The target is a DUF746 domain-containing protein from Ralstonia, possibly a single domain of it. Its site spans strands, loops and arginine-rich helices.

Target sequence: MTTDIPKDAAEALVRFLTQHIRALMSPHADPVPSCPRCGGTQIHKKGYAPLQTGPLPTYQCEGCDHYFSRLSGTPLSGHRIRRSAEELITMLPQAIGCPEAARRLGVMERTIRNTVRMFRRWVLELDPSGHHERHIRLGGRFTAVRDQAPPVVDEQIAYE

The starting design is a 64-residue minibinder: QTFLEVLMQDNFDYDEAFDLFLEFLKENPGEEYLGYSYEKINPEDFDDDEIFNLMHELKKYFKQ

In silico complex, binder last:
Amino acid sequence: MTTDIPKDAAEALVRFLTQHIRALMSPHADPVPSCPRCGGTQIHKKGYAPLQTGPLPTYQCEGCDHYFSRLSGTPLSGHRIRRSAEELITMLPQAIGCPEAARRLGVMERTIRNTVRMFRRWVLELDPSGHHERHIRLGGRFTAVRDQAPPVVDEQIAYE
Amino acid sequence: QTFLEVLMQDNFDYDEAFDLFLEFLKENPGEEYLGYSYEKINPEDFDDDEIFNLMHELKKYFKQ
């Protein structure tokens, strides 16, 4: 009963993520990011990867030769997840388990757990108030936690 | 398109190249390329940067 979040809040979370994902996938190569591996600021623009979702600017660090994009460190950096991002973000506000989400997306359950953890972190970075992050329900323990001490549930799911 | 055809493009879809690399490994059982074989590789353990950098190392490998 109380596991459901308001429909408006679920839709707001999906719109919020859709807009930020669109910005992240922008074809504009500026501003040039720092190297995610070494932190270096001498970055060479390496053109565009012609992804199905459109051209994605790519970069190479002059200091450590690392190739990267703006996706580095985001939940969209996962190989299988980026292709399923639209479906996955609609599932984030839903009270469904990681095994079910994994079956729907055709990925390992571990991949779902890790990706949800990355989404929570990323949403908190984008919205430090926690308003949107608290509406991520995918992989939560629906029945065991809400009426009892939840020392294991949200931290365990978010980190594993 | 084949793995090598995609890989050798100047600007390439590295996600597509990686998927084709997996098929390439499957078609060449027992072979290793930069330490990877079909039997050892788990594609879900790769993030975007790891795929991108591996594809560039493979590009260098096959040009030689």

The target's strands present Ala49, Thr58, His66, Tyr67 and Phe68, while its helices present Ser77, His79, Arg80, Arg82, Arg83 and Arg110. Each variant is built on, and compared with, the best design so far, called the incumbent. All structures and changes in binding are computed predictions, unconfirmed by measurement.

Q: What does Phe18Ser do in the binder's second helix?

A: It is expected to hurt binding greatly. Phe18 lies against target His79, whereas serine finds no lasting partner, and binder Ile51 loses touch with His79 too. Serine is probably too small to cover the histidine ring.

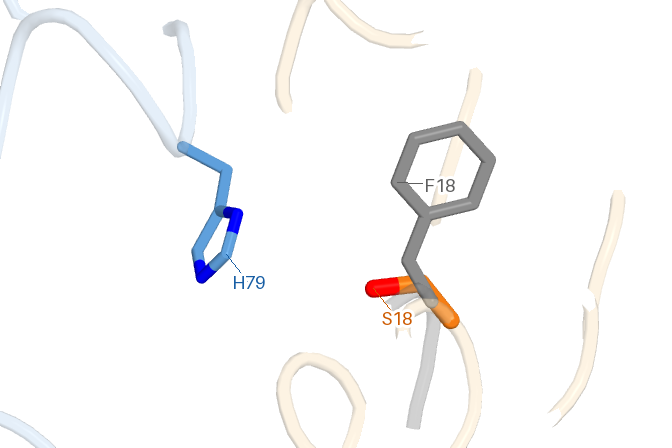
Phe18Ser beside target His79, with the old side chain gray, the new one orange and target residues blue. Here and below, any dashes link polar atoms that lie close in one sampled model; the text follows the consensus of the predictions, so the two can differ.

Q: How does His56Trp fare in the third helix?

A: This substitution is expected to hurt. Both rings rest on target Tyr67, so the larger one gains no new partner. Binder Asp48 picks up a hydrogen bond to target Ser69, but binder Asn53 loses its bond to target His66. The extra bulk may disturb the neighboring polar contacts.

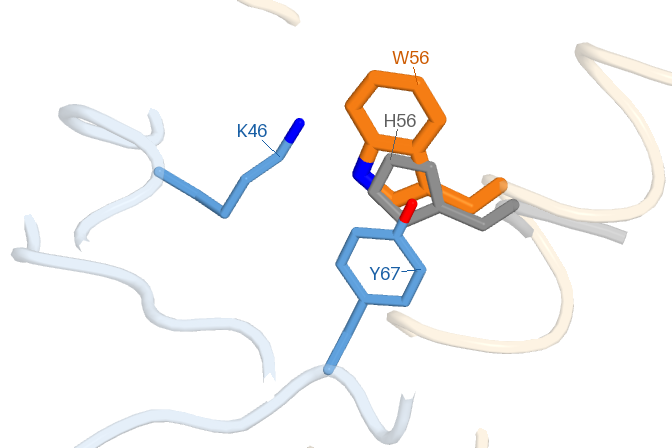
His56Trp with target Lys46 and Tyr67.

Q: What about Tyr14Gln, in the second helix?

A: The variant is expected to bind less well. Tyr14 packs against target Ala49, while glutamine only grazes Ala49 and Leu51. A flexible, polar side chain seems a poor match for this nonpolar patch.

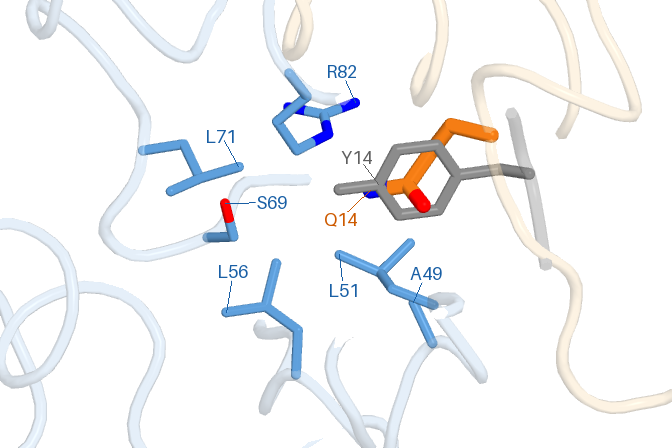
Tyr14Gln with target residues including Ala49 and Leu51.

Q: What follows from Phe52Lys, in the third helix?

A: Expect it to hurt badly. Phe52 nestles against target Thr58, Tyr67 and Phe68, and with lysine the binder has no reliably predicted placement. There are thus no new contacts to inspect, but exchanging a ring for a charge on this aromatic surface plausibly removes an anchor.

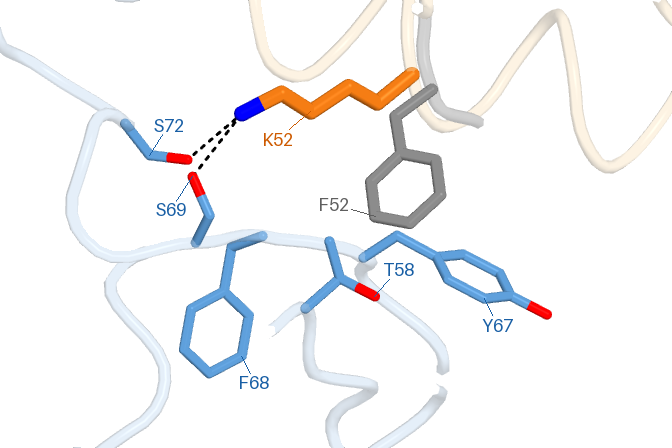
Phe52Lys with target residues including Thr58, Tyr67 and Phe68.

Q: How does Glu44Lys behave in the loop before the third helix?

A: The charge reversal is expected to hurt. Glu44 packs against target Val107 and Met108, and hydrogen-bonds to Thr111 and the Met108 backbone. Lysine merely brushes Met108, and the salt bridge from binder Asp45 to target Arg110 disappears. Lysine cannot accept hydrogen bonds as a carboxylate does, which may loosen this loop's hold.

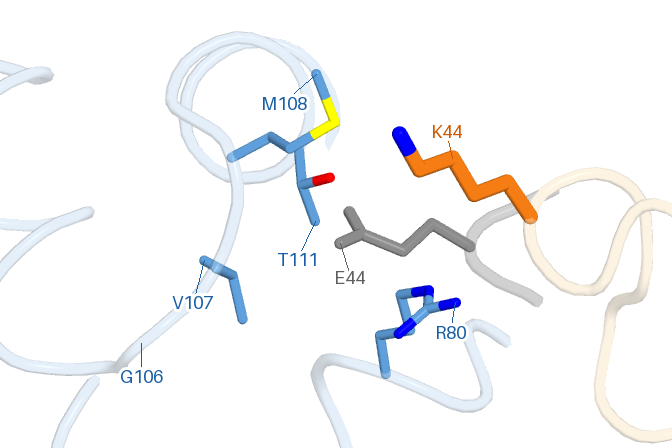
Glu44Lys with target residues including Val107, Met108 and Thr111.

Q: And Pro43Ile, one position earlier?

A: Predicted binding is essentially unchanged, so the incumbent stays. Proline hardly reaches target Arg80, while isoleucine packs against it. However, binder Asp49 loses its contacts with target His66, and the backbone of binder Asp48 loses a hydrogen bond to target Ser77. The gain and losses may cancel.

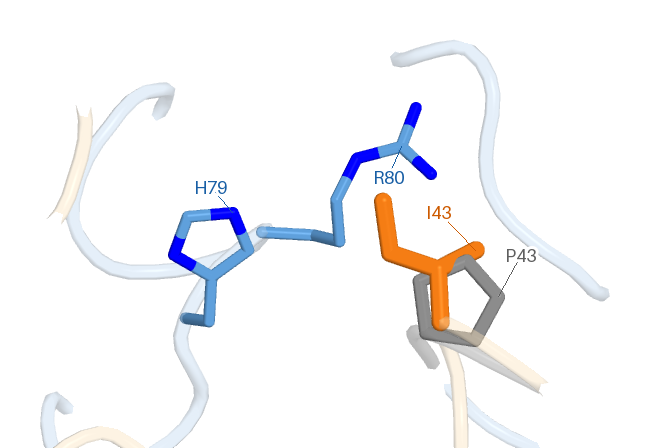
Pro43Ile with target His79 and Arg80.

Q: What happens with Asn11Ile, in the loop before the second helix?

A: It is expected to hurt. Asn11 sits loosely beside target Lys46, Gly47, Tyr48 and Pro50. Isoleucine settles against Pro50, but the hydrogen bond from binder Asp19 to target His79 is among the contacts lost elsewhere. Better local packing may come at the price of shifting the rest of the binder.

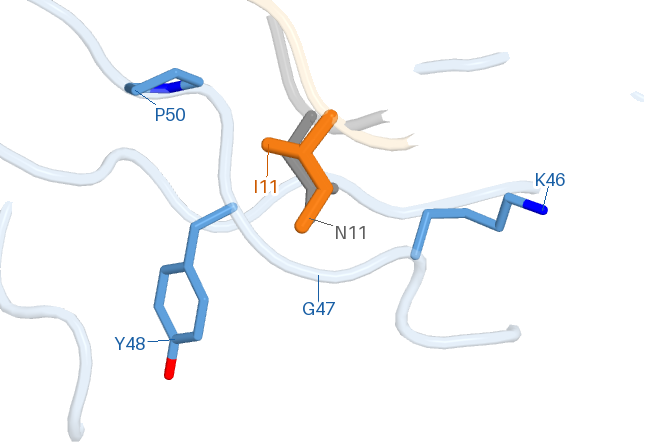
Asn11Ile with target Lys46, Gly47, Tyr48 and Pro50.

Q: Back at position 44, what does Glu44Arg do?

A: It is expected to hurt binding. Like lysine, arginine only skims target Met108, giving up glutamate's hydrogen bonds and the bridge between binder Asp45 and target Arg110. New packing of binder Asp48 against target Arg82 apparently does not compensate. In this incumbent, the predictions prefer the acid to either base.

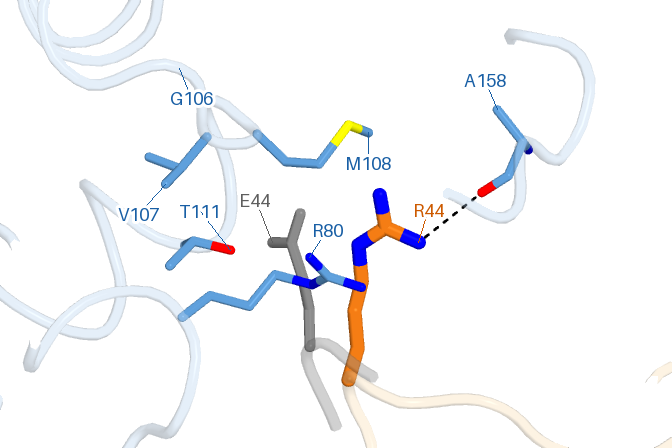
Glu44Arg with target residues including Val107, Met108 and Thr111.

Q: How does Asp49Asn fare in the third helix?

A: Though the shape scarcely changes, this is expected to hurt. Asp49 hydrogen-bonds to target His66 and Ser72, and packs against them and Phe68. Asparagine keeps the Ser72 bond and the Phe68 packing but lets go of His66. The carboxylate is probably the better partner for that histidine.

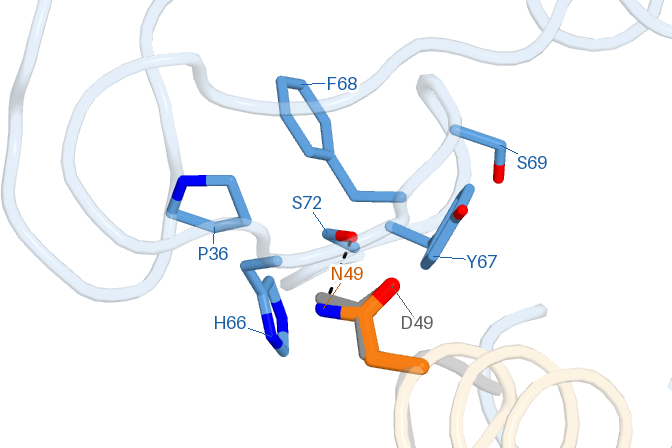
Asp49Asn with target residues including His66, Phe68 and Ser72.

Q: What comes of Asp19Phe/Leu22Val/Glu44Tyr, spanning the second helix and the following loop region?

A: Together they are expected to hurt severely. Phe19 has no stable contact, where aspartate formed a hydrogen bond to target His79 and a salt bridge to Arg83. Val22 loses leucine's faint touch on target Arg80. Tyr44 packs against Arg80 and Met108 but lacks glutamate's hydrogen bonds. Removing acids that face a basic surface is a plausible cause, though the blame cannot be divided.

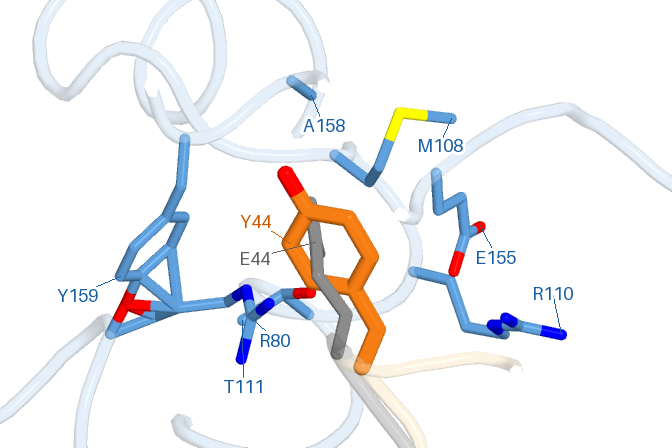
Glu44Tyr with target residues including Arg80, Met108 and Thr111.

Q: What does Tyr14Pro do, near the start of the second helix?

A: It is expected to help, and this variant becomes the incumbent. Proline packs against target Leu51, where tyrosine used Ala49. Binder Asn11 now lies against target Tyr48 and hydrogen-bonds to its backbone, and binder Phe46 makes a backbone-to-backbone bond with target His79. Some packing on target Pro50 and His66 is lost.

Proline often suits the first turn of a helix. Unlike glutamine it is rigid and nonpolar, so it may both fit the patch and steady the preceding loop.

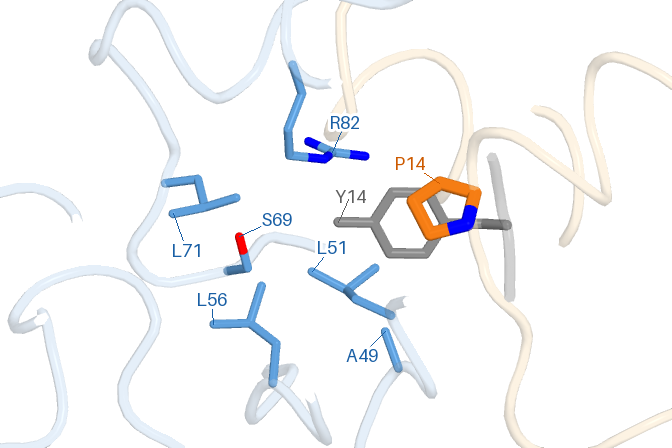
Tyr14Pro with target residues including Ala49 and Leu51.

Q: With Pro14 in place, what is the effect of Asp15Gly/Phe18His/Glu44Arg?

A: The combination is expected to help, and all three substitutions are carried forward. His18 keeps phenylalanine's packing against target His79 and adds a hydrogen bond to it, while the backbone of binder Asp10 gains a bond to target Lys46.

Much is given up as well. Asp15 was hydrogen-bonded to His79 and salt-bridged to target Arg82, whereas glycine only comes near His79 and Arg83. Arg44 trades glutamate's contacts for a glancing touch on target Arg110. Binder Pro14 leaves target Leu51, Asp19 loses its bond to His79, and Asp45 its bridge to Arg110.

The contacts do not fully explain the gain. His18 may take over as the polar partner of His79, but no variant isolates it. Glu44Arg alone is expected to hurt the starting design, so here it may be either a passenger or useful in its new context.

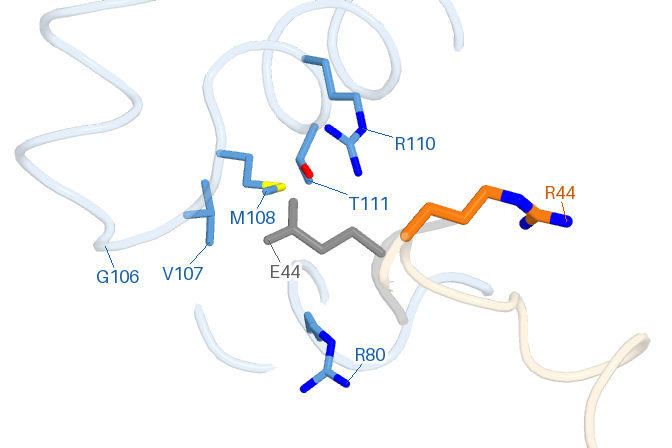
Glu44Arg with target residues including Met108, Arg110 and Thr111.

Q: How does Gly15His/His18Glu/Asn53Lys fare across the second and third helices?

A: This set is expected to hurt heavily, and it yields no trustworthy model of the complex. In the incumbent, Gly15 and His18 lie by target His79, while Asn53 hydrogen-bonds to target His66 and the Tyr67 backbone. Crowding at 15, the missing ring at 18 or the loss of the amide at 53 could each contribute.

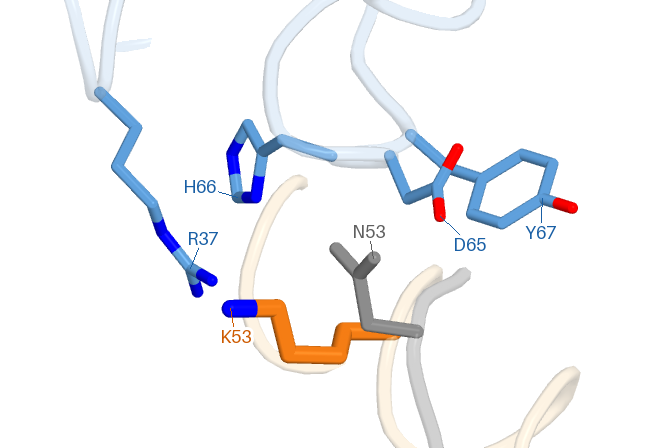
Asn53Lys laid onto the incumbent's pose, with target Arg37, Asp65, His66 and Tyr67.

Q: What about Asp13Phe/Gly15Gln/Asp45Leu, in the second helix and the loops on either side?

A: These substitutions are expected to hurt a great deal, leaving the binder's position uncertain. In the incumbent, Asp13 rests on target Leu51, Gly15 is close to target His79 and Arg83, and Asp45 forms a salt bridge with target Arg80. Leucine cannot make that bridge, and the larger residues at 13 and 15 may not fit, but these effects cannot be separated.

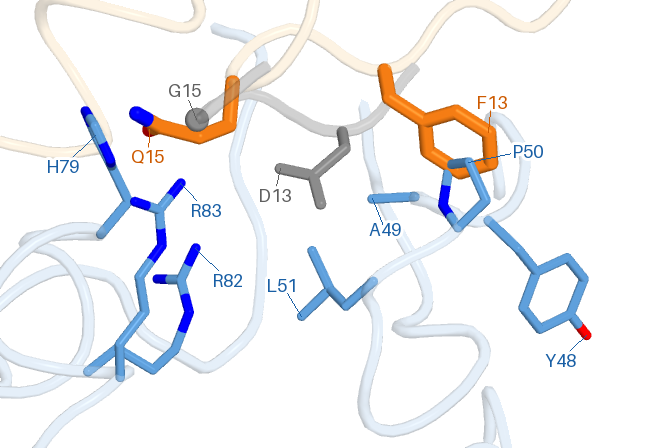
Asp13Phe and Gly15Gln laid onto the incumbent's pose, with target residues including Leu51, His79 and Arg83.

Q: What does Phe12Leu/Asp47Glu/Asp48Tyr do, in the loops and at the start of the third helix?

A: Expect it to hurt sharply, with no dependable binding arrangement. In the incumbent, Phe12 just reaches target Ala49 and Pro50, and Asp47 leans on target Ser77. Asp48 hydrogen-bonds to Ser77 through its backbone and forms a salt bridge with target Arg82. A bulky, neutral tyrosine there is the likeliest culprit, although it is never tried alone.

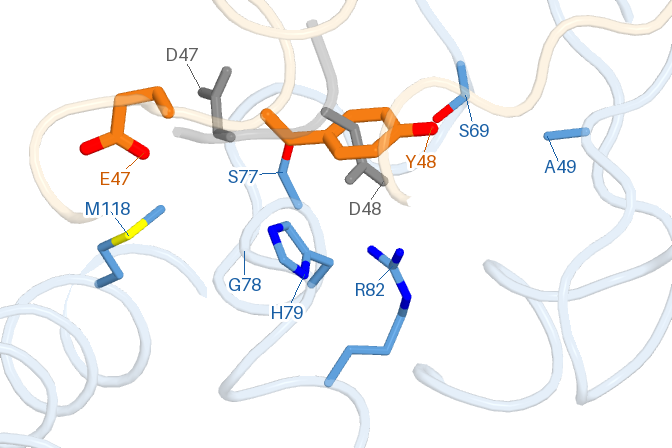
Asp48Tyr and Asp47Glu laid onto the incumbent's pose, with target residues including Ser77, His79 and Arg82.

Q: And Asn11Glu/Asp45Gln/Asp49Lys, in the loops and the third helix?

A: The variant is expected to hurt binding greatly, and its placement cannot be predicted with confidence. The substitutions remove Asn11, which bonds to the target's Tyr48 backbone, Asp45, which pairs with target Arg80, and Asp49, which bonds to target His66 and Ser72. The milder Asp49Asn already lowers predicted binding, so lysine is suspect, but all three may contribute.

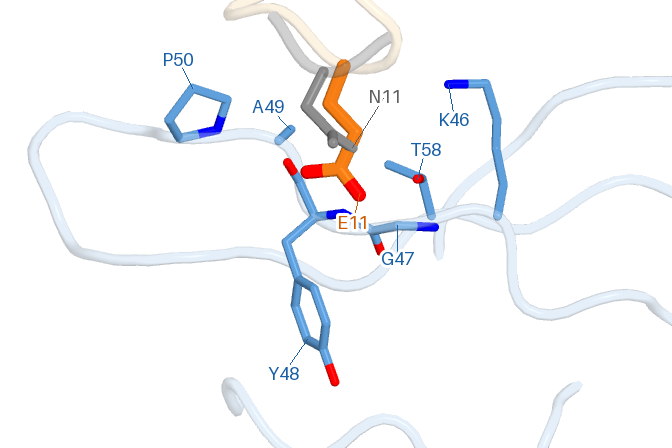
Asn11Glu laid onto the incumbent's pose, with target residues including Lys46, Tyr48 and Pro50.

The best design overall is therefore Tyr14Pro/Asp15Gly/Phe18His/Glu44Arg. It is expected to bind far better than the starting design, and its interface is modelled with confidence.

Final sequence: QTFLEVLMQDNFDPGEAHDLFLEFLKENPGEEYLGYSYEKINPRDFDDDEIFNLMHELKKYFKQ

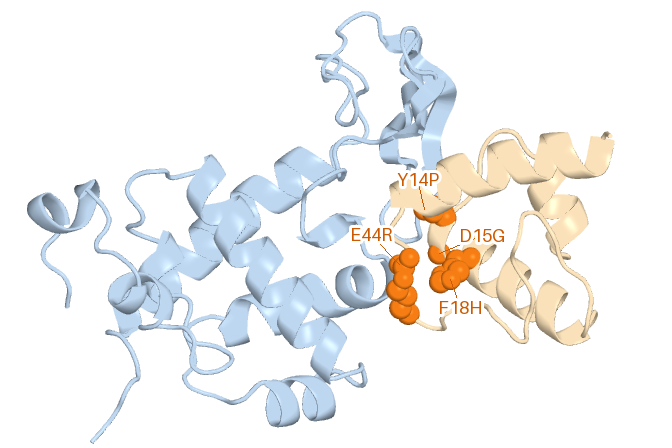
The final complex, with the target pale blue, the binder pale orange and side chains that differ from the start as orange spheres.

For this target, the predictions favor a binder that covers the aromatic strand surface and offers acids to the nearby arginines. The third helix wants a nonpolar ring, Phe52, against target Ala49, Thr58, Tyr67 and Phe68. Around it, Asp49 and Asn53 supply short hydrogen-bonding side chains for target His66, Ser72 and the Tyr67 backbone, and His56 meets the Tyr67 ring.

Target His79 is best served by a ring at binder position 18, histidine in the best design. Binder Asp19 and Asp45 pair with target Arg80, and Asp48 with Arg82, while its backbone holds Ser77. Proline is favored at binder position 14, with Asn11 reaching the target's Tyr48 backbone. Position 44 depends on context, and enlarging Gly15 appears only in combinations predicted to bind poorly.

The predictions argue against a small side chain at binder position 18, a positive charge at 52, neutralizing Asp49 or stripping away several acids together. They also discourage adding hydrophobic bulk for its own sake, as at 11 or 56, where it coincides with the loss of hydrogen bonds elsewhere.